Target, a bacterial DUF1508 domain-containing protein: MENPKFELYKSSANSQYYFRLKAVNGKITLSSEGYIAKQSCKDGIASVKQNAPDEQRFERRQNNGSYTFVLKARNGEIIGRSQSYTSPASRDTGIDSVKEDAPNATVDDLC

Starting nanobody, numbered sequentially along the chain: QVQLQESGGGLVQPGGSLRLSCAASGTILSEFWMGWYRQAPGKERELVASIDADGNADYAESVEGRFTISRDNVKNTLYLQMNSLKPEDTAMYYCRDEFYDSWGQGTQVTVSS

A model of the two together, with the target as the first chain:
Amino acid sequence: MENPKFELYKSSANSQYYFRLKAVNGKITLSSEGYIAKQSCKDGIASVKQNAPDEQRFERRQNNGSYTFVLKARNGEIIGRSQSYTSPASRDTGIDSVKEDAPNATVDDLC
Amino acid sequence: QVQLQESGGGLVQPGGSLRLSCAASGTILSEFWMGWYRQAPGKERELVASIDADGNADYAESVEGRFTISRDNVKNTLYLQMNSLKPEDTAMYYCRDEFYDSWGQGTQVTVSS
């Protein structure tokens, strides 16, 4: 079985750095905003690892016909966002996946 | 600026098929989630299908087994293959780019006997 992992990469679209968290089955469960500096992106990964175990850091959202969540740091800053889900149940499964996977996920530097 | 253009809608009999296309410019479809949404008259817009950067797809229960989302990275185009169409699939269909939070103008699908 593959381990969950963060992938750190530089977008060809805008040359900013991003991370994405992949579950064991390869699905992307959390994605970052763009960072200008690579180190800031690495700091974002560390923040996700630290905050993901805390249920209070997840904010559930619904708009535009879909269900989403964001993960926040203690200061309220959004440090990751989910895909759009078709139901509240699948969104909640996504939250559980991030909580379980993020703290111990490895980091794959694709830059 | 990201531009999304849907096409392939039309009038079809129940049981028929249509293939919707969403041509993207100003973005690379392979990096983030994209989705097809629909809105029927008098109803709320709903997510029908989504696909992530690695090609993993999810579907609303109402269309699973009948619709297939896919993409062509060479043409920078997102597709929705709709088979076994029912009158309740009648709606305006929109593609959405989650990376840029961009929507197309929509393409009408009408399924009537």

All structures and binding outcomes described here came from computational prediction, not from measurement.

## Position 58

The first mutant, D58→N, had far lower predicted affinity than the parent sequence (the best design at any given stage, here the starting one). The nanobody's D58, in CDR2, had formed a salt bridge with target K27, and the mutant could not be placed reliably on the target. Asparagine keeps the shape of aspartate but lacks its charge, so the charge pairing probably mattered.

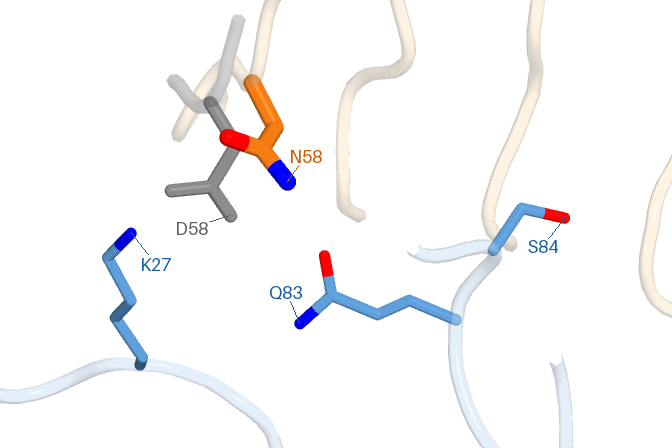
D58→N near target K27, Q83 and S84, with the old side chain gray, the new one orange and target residues blue. The close-ups each come from a single predicted structure, whose polar contacts are dashed; the text counts only contacts that most of the models share.

## Positions 32 and 53

With F32→H + A53→S, predicted affinity fell sharply. In the parent sequence, F32 of CDR1 rested against target Y18, while A53 of CDR2 grazed target R20 and I28. Both substitutions added polarity, but no dependable complex emerged, and their effects could not be separated.

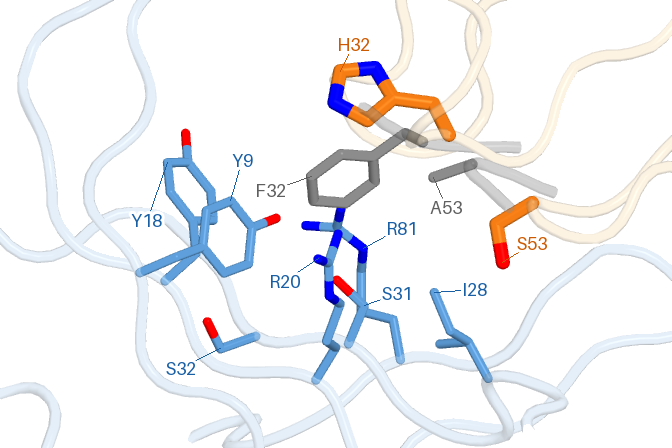
F32→H + A53→S, with target residues including Y18, R20 and I28.

## Positions 56 and 99

N56→D + F99→K lowered predicted affinity. N56 in CDR2 had packed against target K27, whereas the aspartate only brushed K27 and N25, despite its complementary charge. In CDR3, lysine preserved the phenylalanine's packing on target Y18. The nanobody's W33 gained contact with target L30, and its Y37 stopped packing on target S66. Neither substitution could be blamed individually.

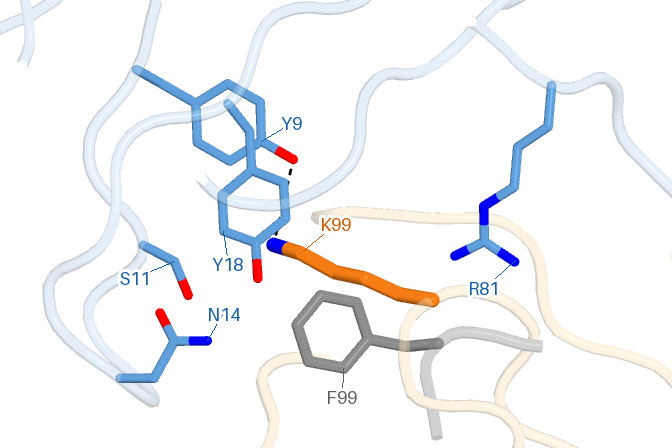
F99→K beside target Y9, Y18 and R81.

## Positions 52 and 99

Predicted affinity was much lower for D52→K + F99→Y, which gave no trustworthy binding geometry. D52 in CDR2 had lain against target I28, and F99 against target Y18. A lysine at 52 may have been repelled by the target's nearby K22 and K27, although the tyrosine's added hydroxyl could also have contributed.

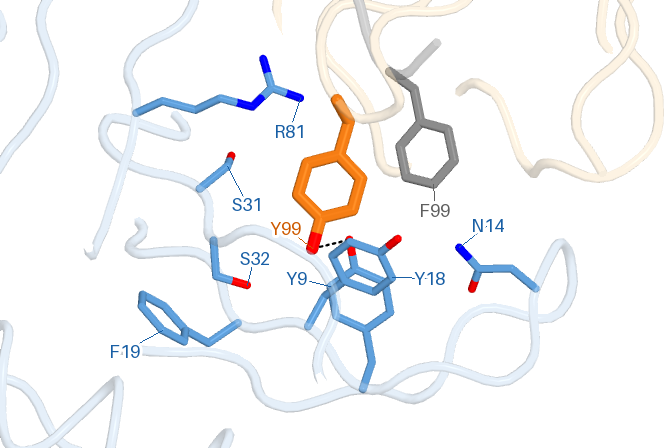
F99→Y among target residues including Y9, Y18 and R81.

## Position 33

W33→N brought a large drop in predicted affinity. This CDR1 tryptophan had spread across target I28, S31, S82 and Q83. A small amide offers little of an indole ring's broad packing surface, which likely explained why the mutant found no convincing pose.

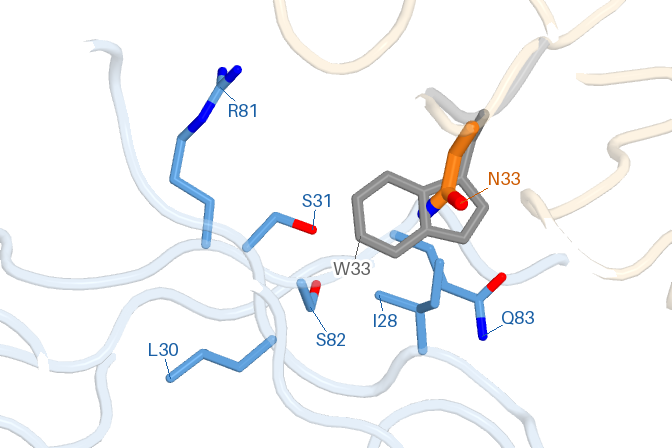
W33→N with target I28, S31, S82, Q83 and their neighbors.

## Position 59

The mutant Y59→N also had far lower predicted affinity, and its placement was uncertain. Y59, at the end of CDR2, had made only glancing contact with target T86, so the contacts did not explain the loss. Its nonpolar bulk may have supported the nanobody's own structure.

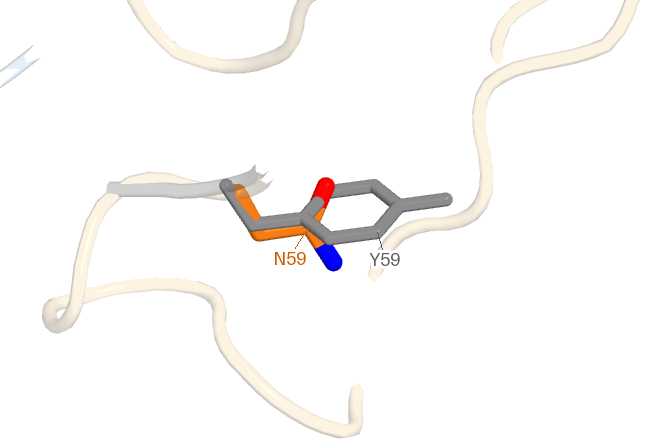
Y59→N laid onto the parent sequence's pose, with no target residue close enough to be drawn.

## Position 98

After E98→T, predicted affinity was much lower. E98 in CDR3 had hydrogen-bonded to target S84, and the mutant yielded no reliable complex. Threonine can form hydrogen bonds too, but it is uncharged and was perhaps too short to reach this partner.

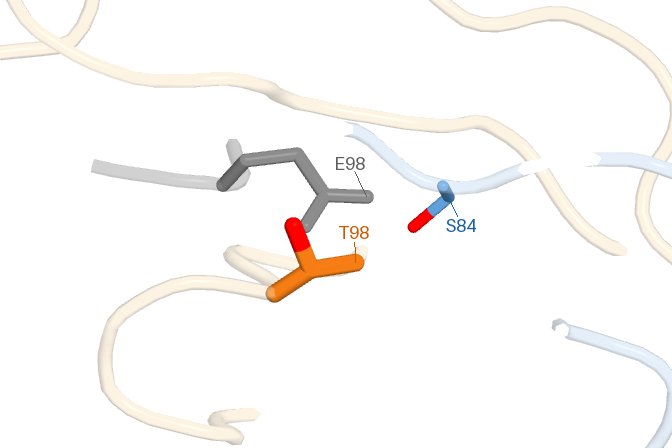
E98→T beside target S84.

## Position 53

A53→P raised predicted affinity, and this mutant became the parent sequence. Where alanine had skimmed target R20 and I28, proline packed against I28, while the nanobody's D52 gave up its contact with that residue. The nonpolar ring plausibly suited the isoleucine and may also have stiffened CDR2.

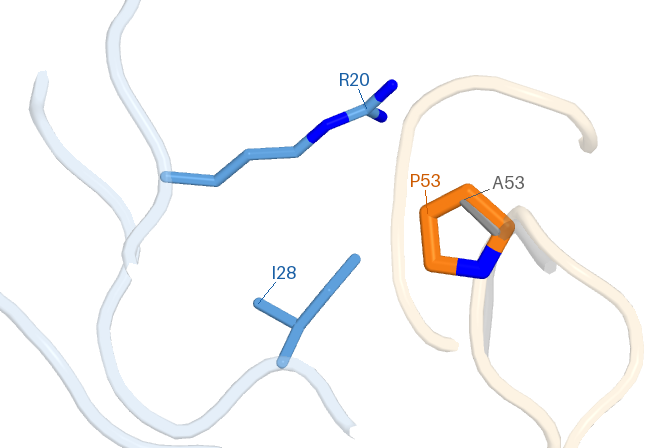
A53→P beside target R20 and I28.

## Serine at position 53

Predicted affinity was far lower with P53→S. Serine traded the packing on target I28 for a hydrogen bond to target R20. Elsewhere, the nanobody's E31 lost hydrogen bonding to target S12, as did its D58 to target Q83. The new bond apparently did not repay these losses. Serine here had also been part of the earlier unfavorable F32→H + A53→S mutant.

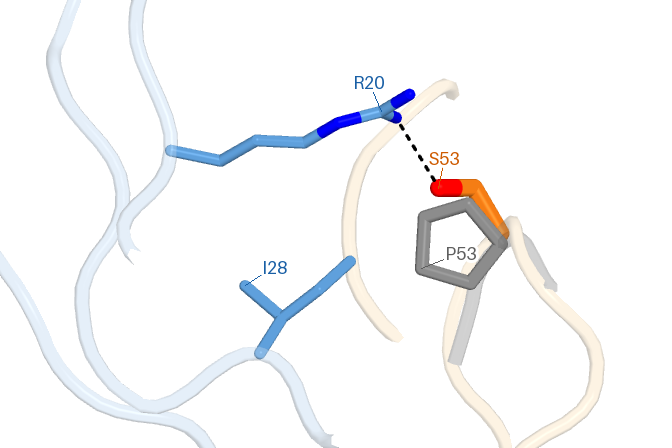
P53→S beside target R20 and I28.

## Positions 34 and 50

M34→S + S50→V gave much higher predicted affinity, and both substitutions were carried forward. Position 34 in CDR1 had no persistent target contact before or after, and valine at 50 in CDR2 touched target Q83 and S84 as lightly as serine had. The nanobody's F32 newly packed on target S31. These contacts hardly accounted for so large a gain. The pair may have changed how the loops were supported, but neither was tested alone.

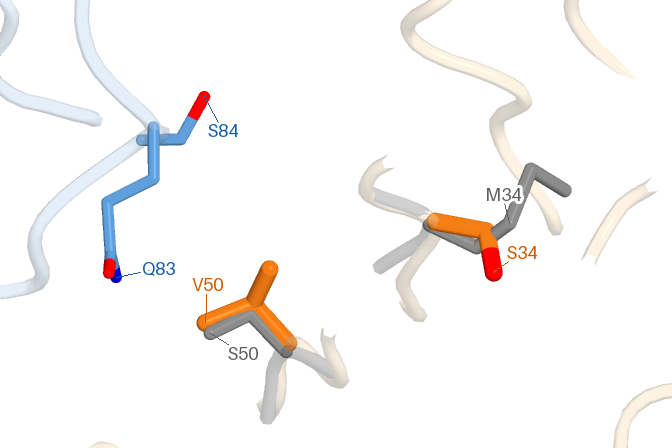
M34→S + S50→V, with target Q83 and S84.

## Position 100

For Y100→H, predicted affinity was lower. The CDR3 tyrosine had brushed target A13 and N14, whereas histidine kept no stable contact. The nanobody's F32 shifted from target S31 to Y18, and its R96 lost a hydrogen bond to target S84. The smaller ring may thus have unsettled neighboring parts of the interface.

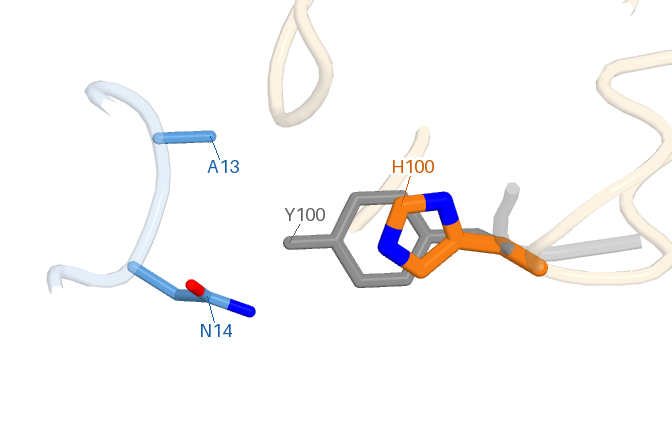
Y100→H near target A13 and N14.

## Alanine at position 53

The reversion P53→A left predicted affinity about the same, and proline was retained. Packing on target I28 gave way to light contact with I28 and R20, but the nanobody's D52 gained a hydrogen bond to the backbone of target I28, and its F32 packed on target R81. These gains may have compensated. Proline's earlier advantage seemed to depend on the surrounding sequence.

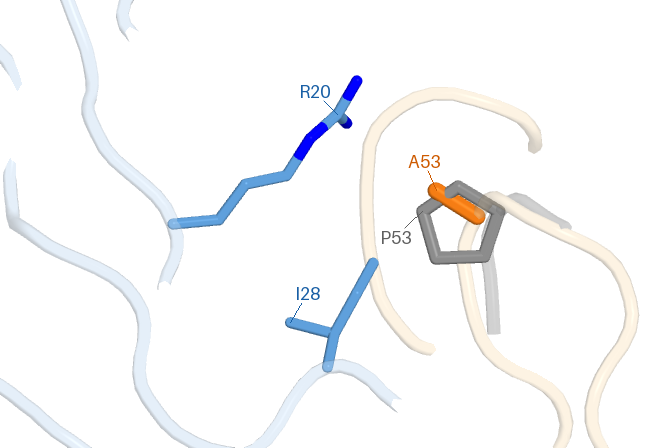
P53→A beside target R20 and I28.

## Position 99

Higher predicted affinity followed F99→R, which entered the parent sequence. Arginine kept the packing on target Y18, added a hydrogen bond to target Y9 and bonded through its backbone to target R81. The nanobody's F32 and the backbone of E98 also engaged R81, and its Y100 hydrogen-bonded to target N14. Arginine's flat guanidinium group can both lie against a ring and donate hydrogen bonds, which probably suited these tyrosines. Lysine, tested only alongside N56→D, had reproduced just the packing.

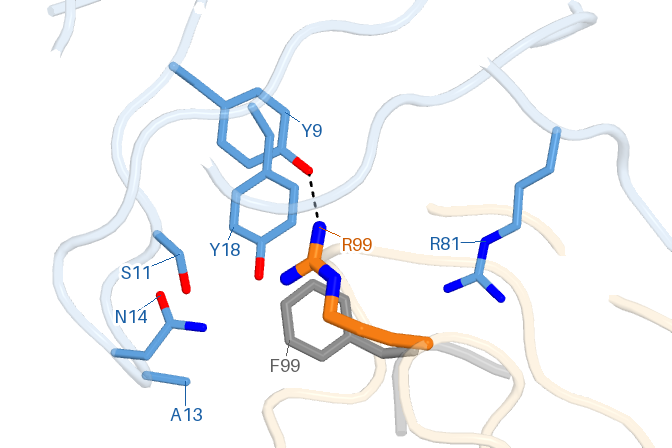
F99→R among target Y9, N14, Y18, R81 and nearby residues.

## Leucine at position 59

Y59→L made little difference to predicted affinity and was not adopted. Leucine, like tyrosine, only grazed target T86. Set against the asparagine result in an earlier background, this suggested a need for nonpolar bulk, though not necessarily an aromatic ring.

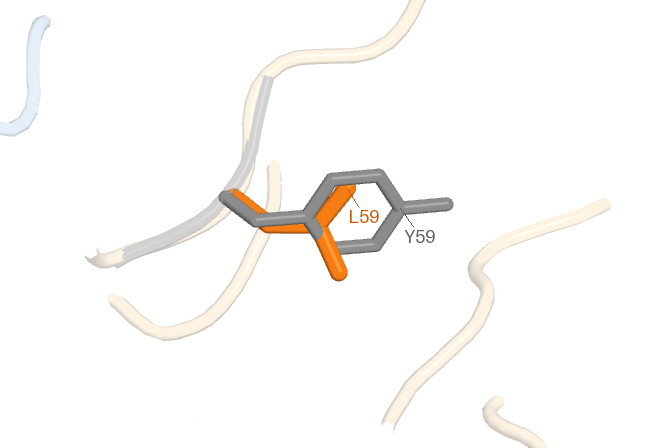
Y59→L, with no target residue near enough to be shown.

## Position 32

Predicted affinity was essentially unchanged by F32→H, so phenylalanine stayed. Histidine replaced packing on target S31 and R81 with a hydrogen bond to S31. The nanobody's E98 and R99 lost their backbone bonds to target R81, while E98 gained a bond to the backbone of target S84. The exchanges appeared to balance. This tolerance pointed toward serine as the liability in F32→H + A53→S, although the background had since changed.

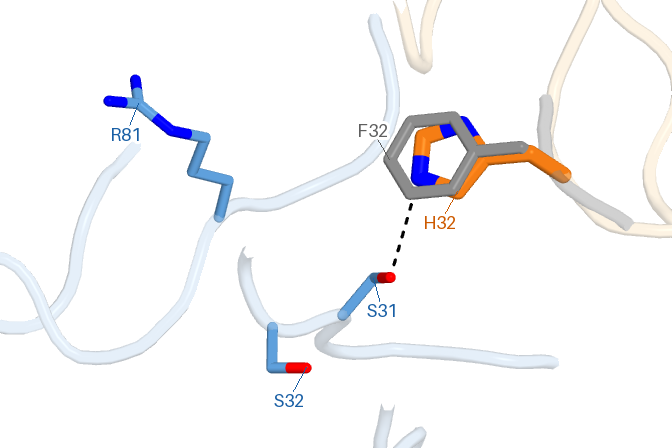
F32→H beside target S31, S32 and R81.

## Position 28

The nanobody substitution I28→K, in CDR1, gave similar predicted affinity and was not kept. Isoleucine had packed on target S12 and A13, and lysine retained only A13. The nanobody's E31 gained a hydrogen bond to target S12, and its E98 one to the backbone of target S84. Lysine's aliphatic stem presumably supplied enough packing here.

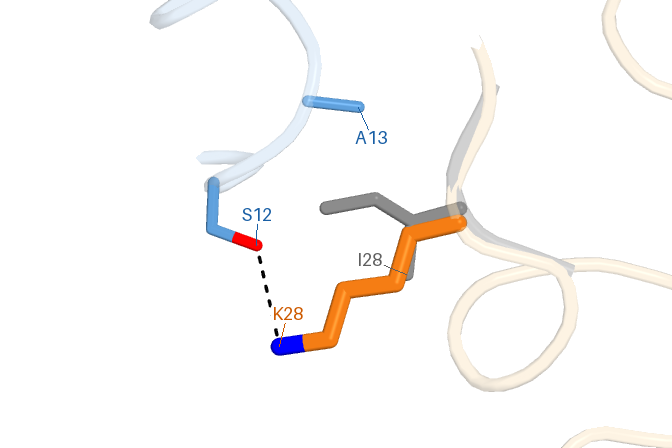
Nanobody I28→K beside target S12 and A13.

## The resulting design

The best design combined M34→S + S50→V + A53→P + F99→R. Its interface was confidently modelled, and its predicted affinity was far higher than at the start.

Final sequence: QVQLQESGGGLVQPGGSLRLSCAASGTILSEFWSGWYRQAPGKERELVAVIDPDGNADYAESVEGRFTISRDNVKNTLYLQMNSLKPEDTAMYYCRDERYDSWGQGTQVTVSS

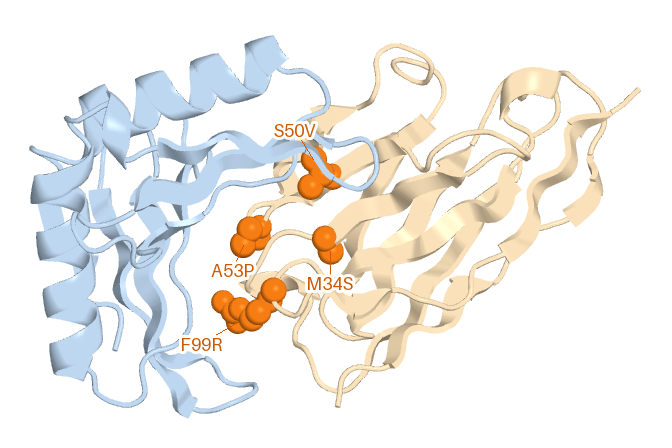
The final complex, with the target pale blue, the nanobody pale orange and side chains that differ from the start as orange spheres.

## What the target asked of a binder

The predictions favored a broad aromatic side chain at nanobody position 33, covering target I28, L30, S31, S82 and Q83. They favored an acid at 58 facing target K27, and a glutamate at 98 reaching target S84. At 99 they preferred arginine to phenylalanine, pairing packing on target Y18 with hydrogen bonding to Y9, and at 100 tyrosine to histidine.

Other modelled contacts were never tested by substitution. Nanobody D54 formed a salt bridge with target K22, and E31 bonded to the target's Y9, S11 and S12. The framework contributed Y37 at target S84, R45 at G65, W103 at N64, and L47 across G65, S66 and S84 to T86.

Positions with little direct contact mattered too. The predictions favored S34 and V50 as a pair, proline or alanine at 53, and tyrosine or leucine at 59, while tolerating lysine at 28 and, in the final background, histidine at 32. They argued against neutralizing D58, shortening E98, and placing asparagine at 33 or 59 or serine at 53, even though that serine could form a new hydrogen bond.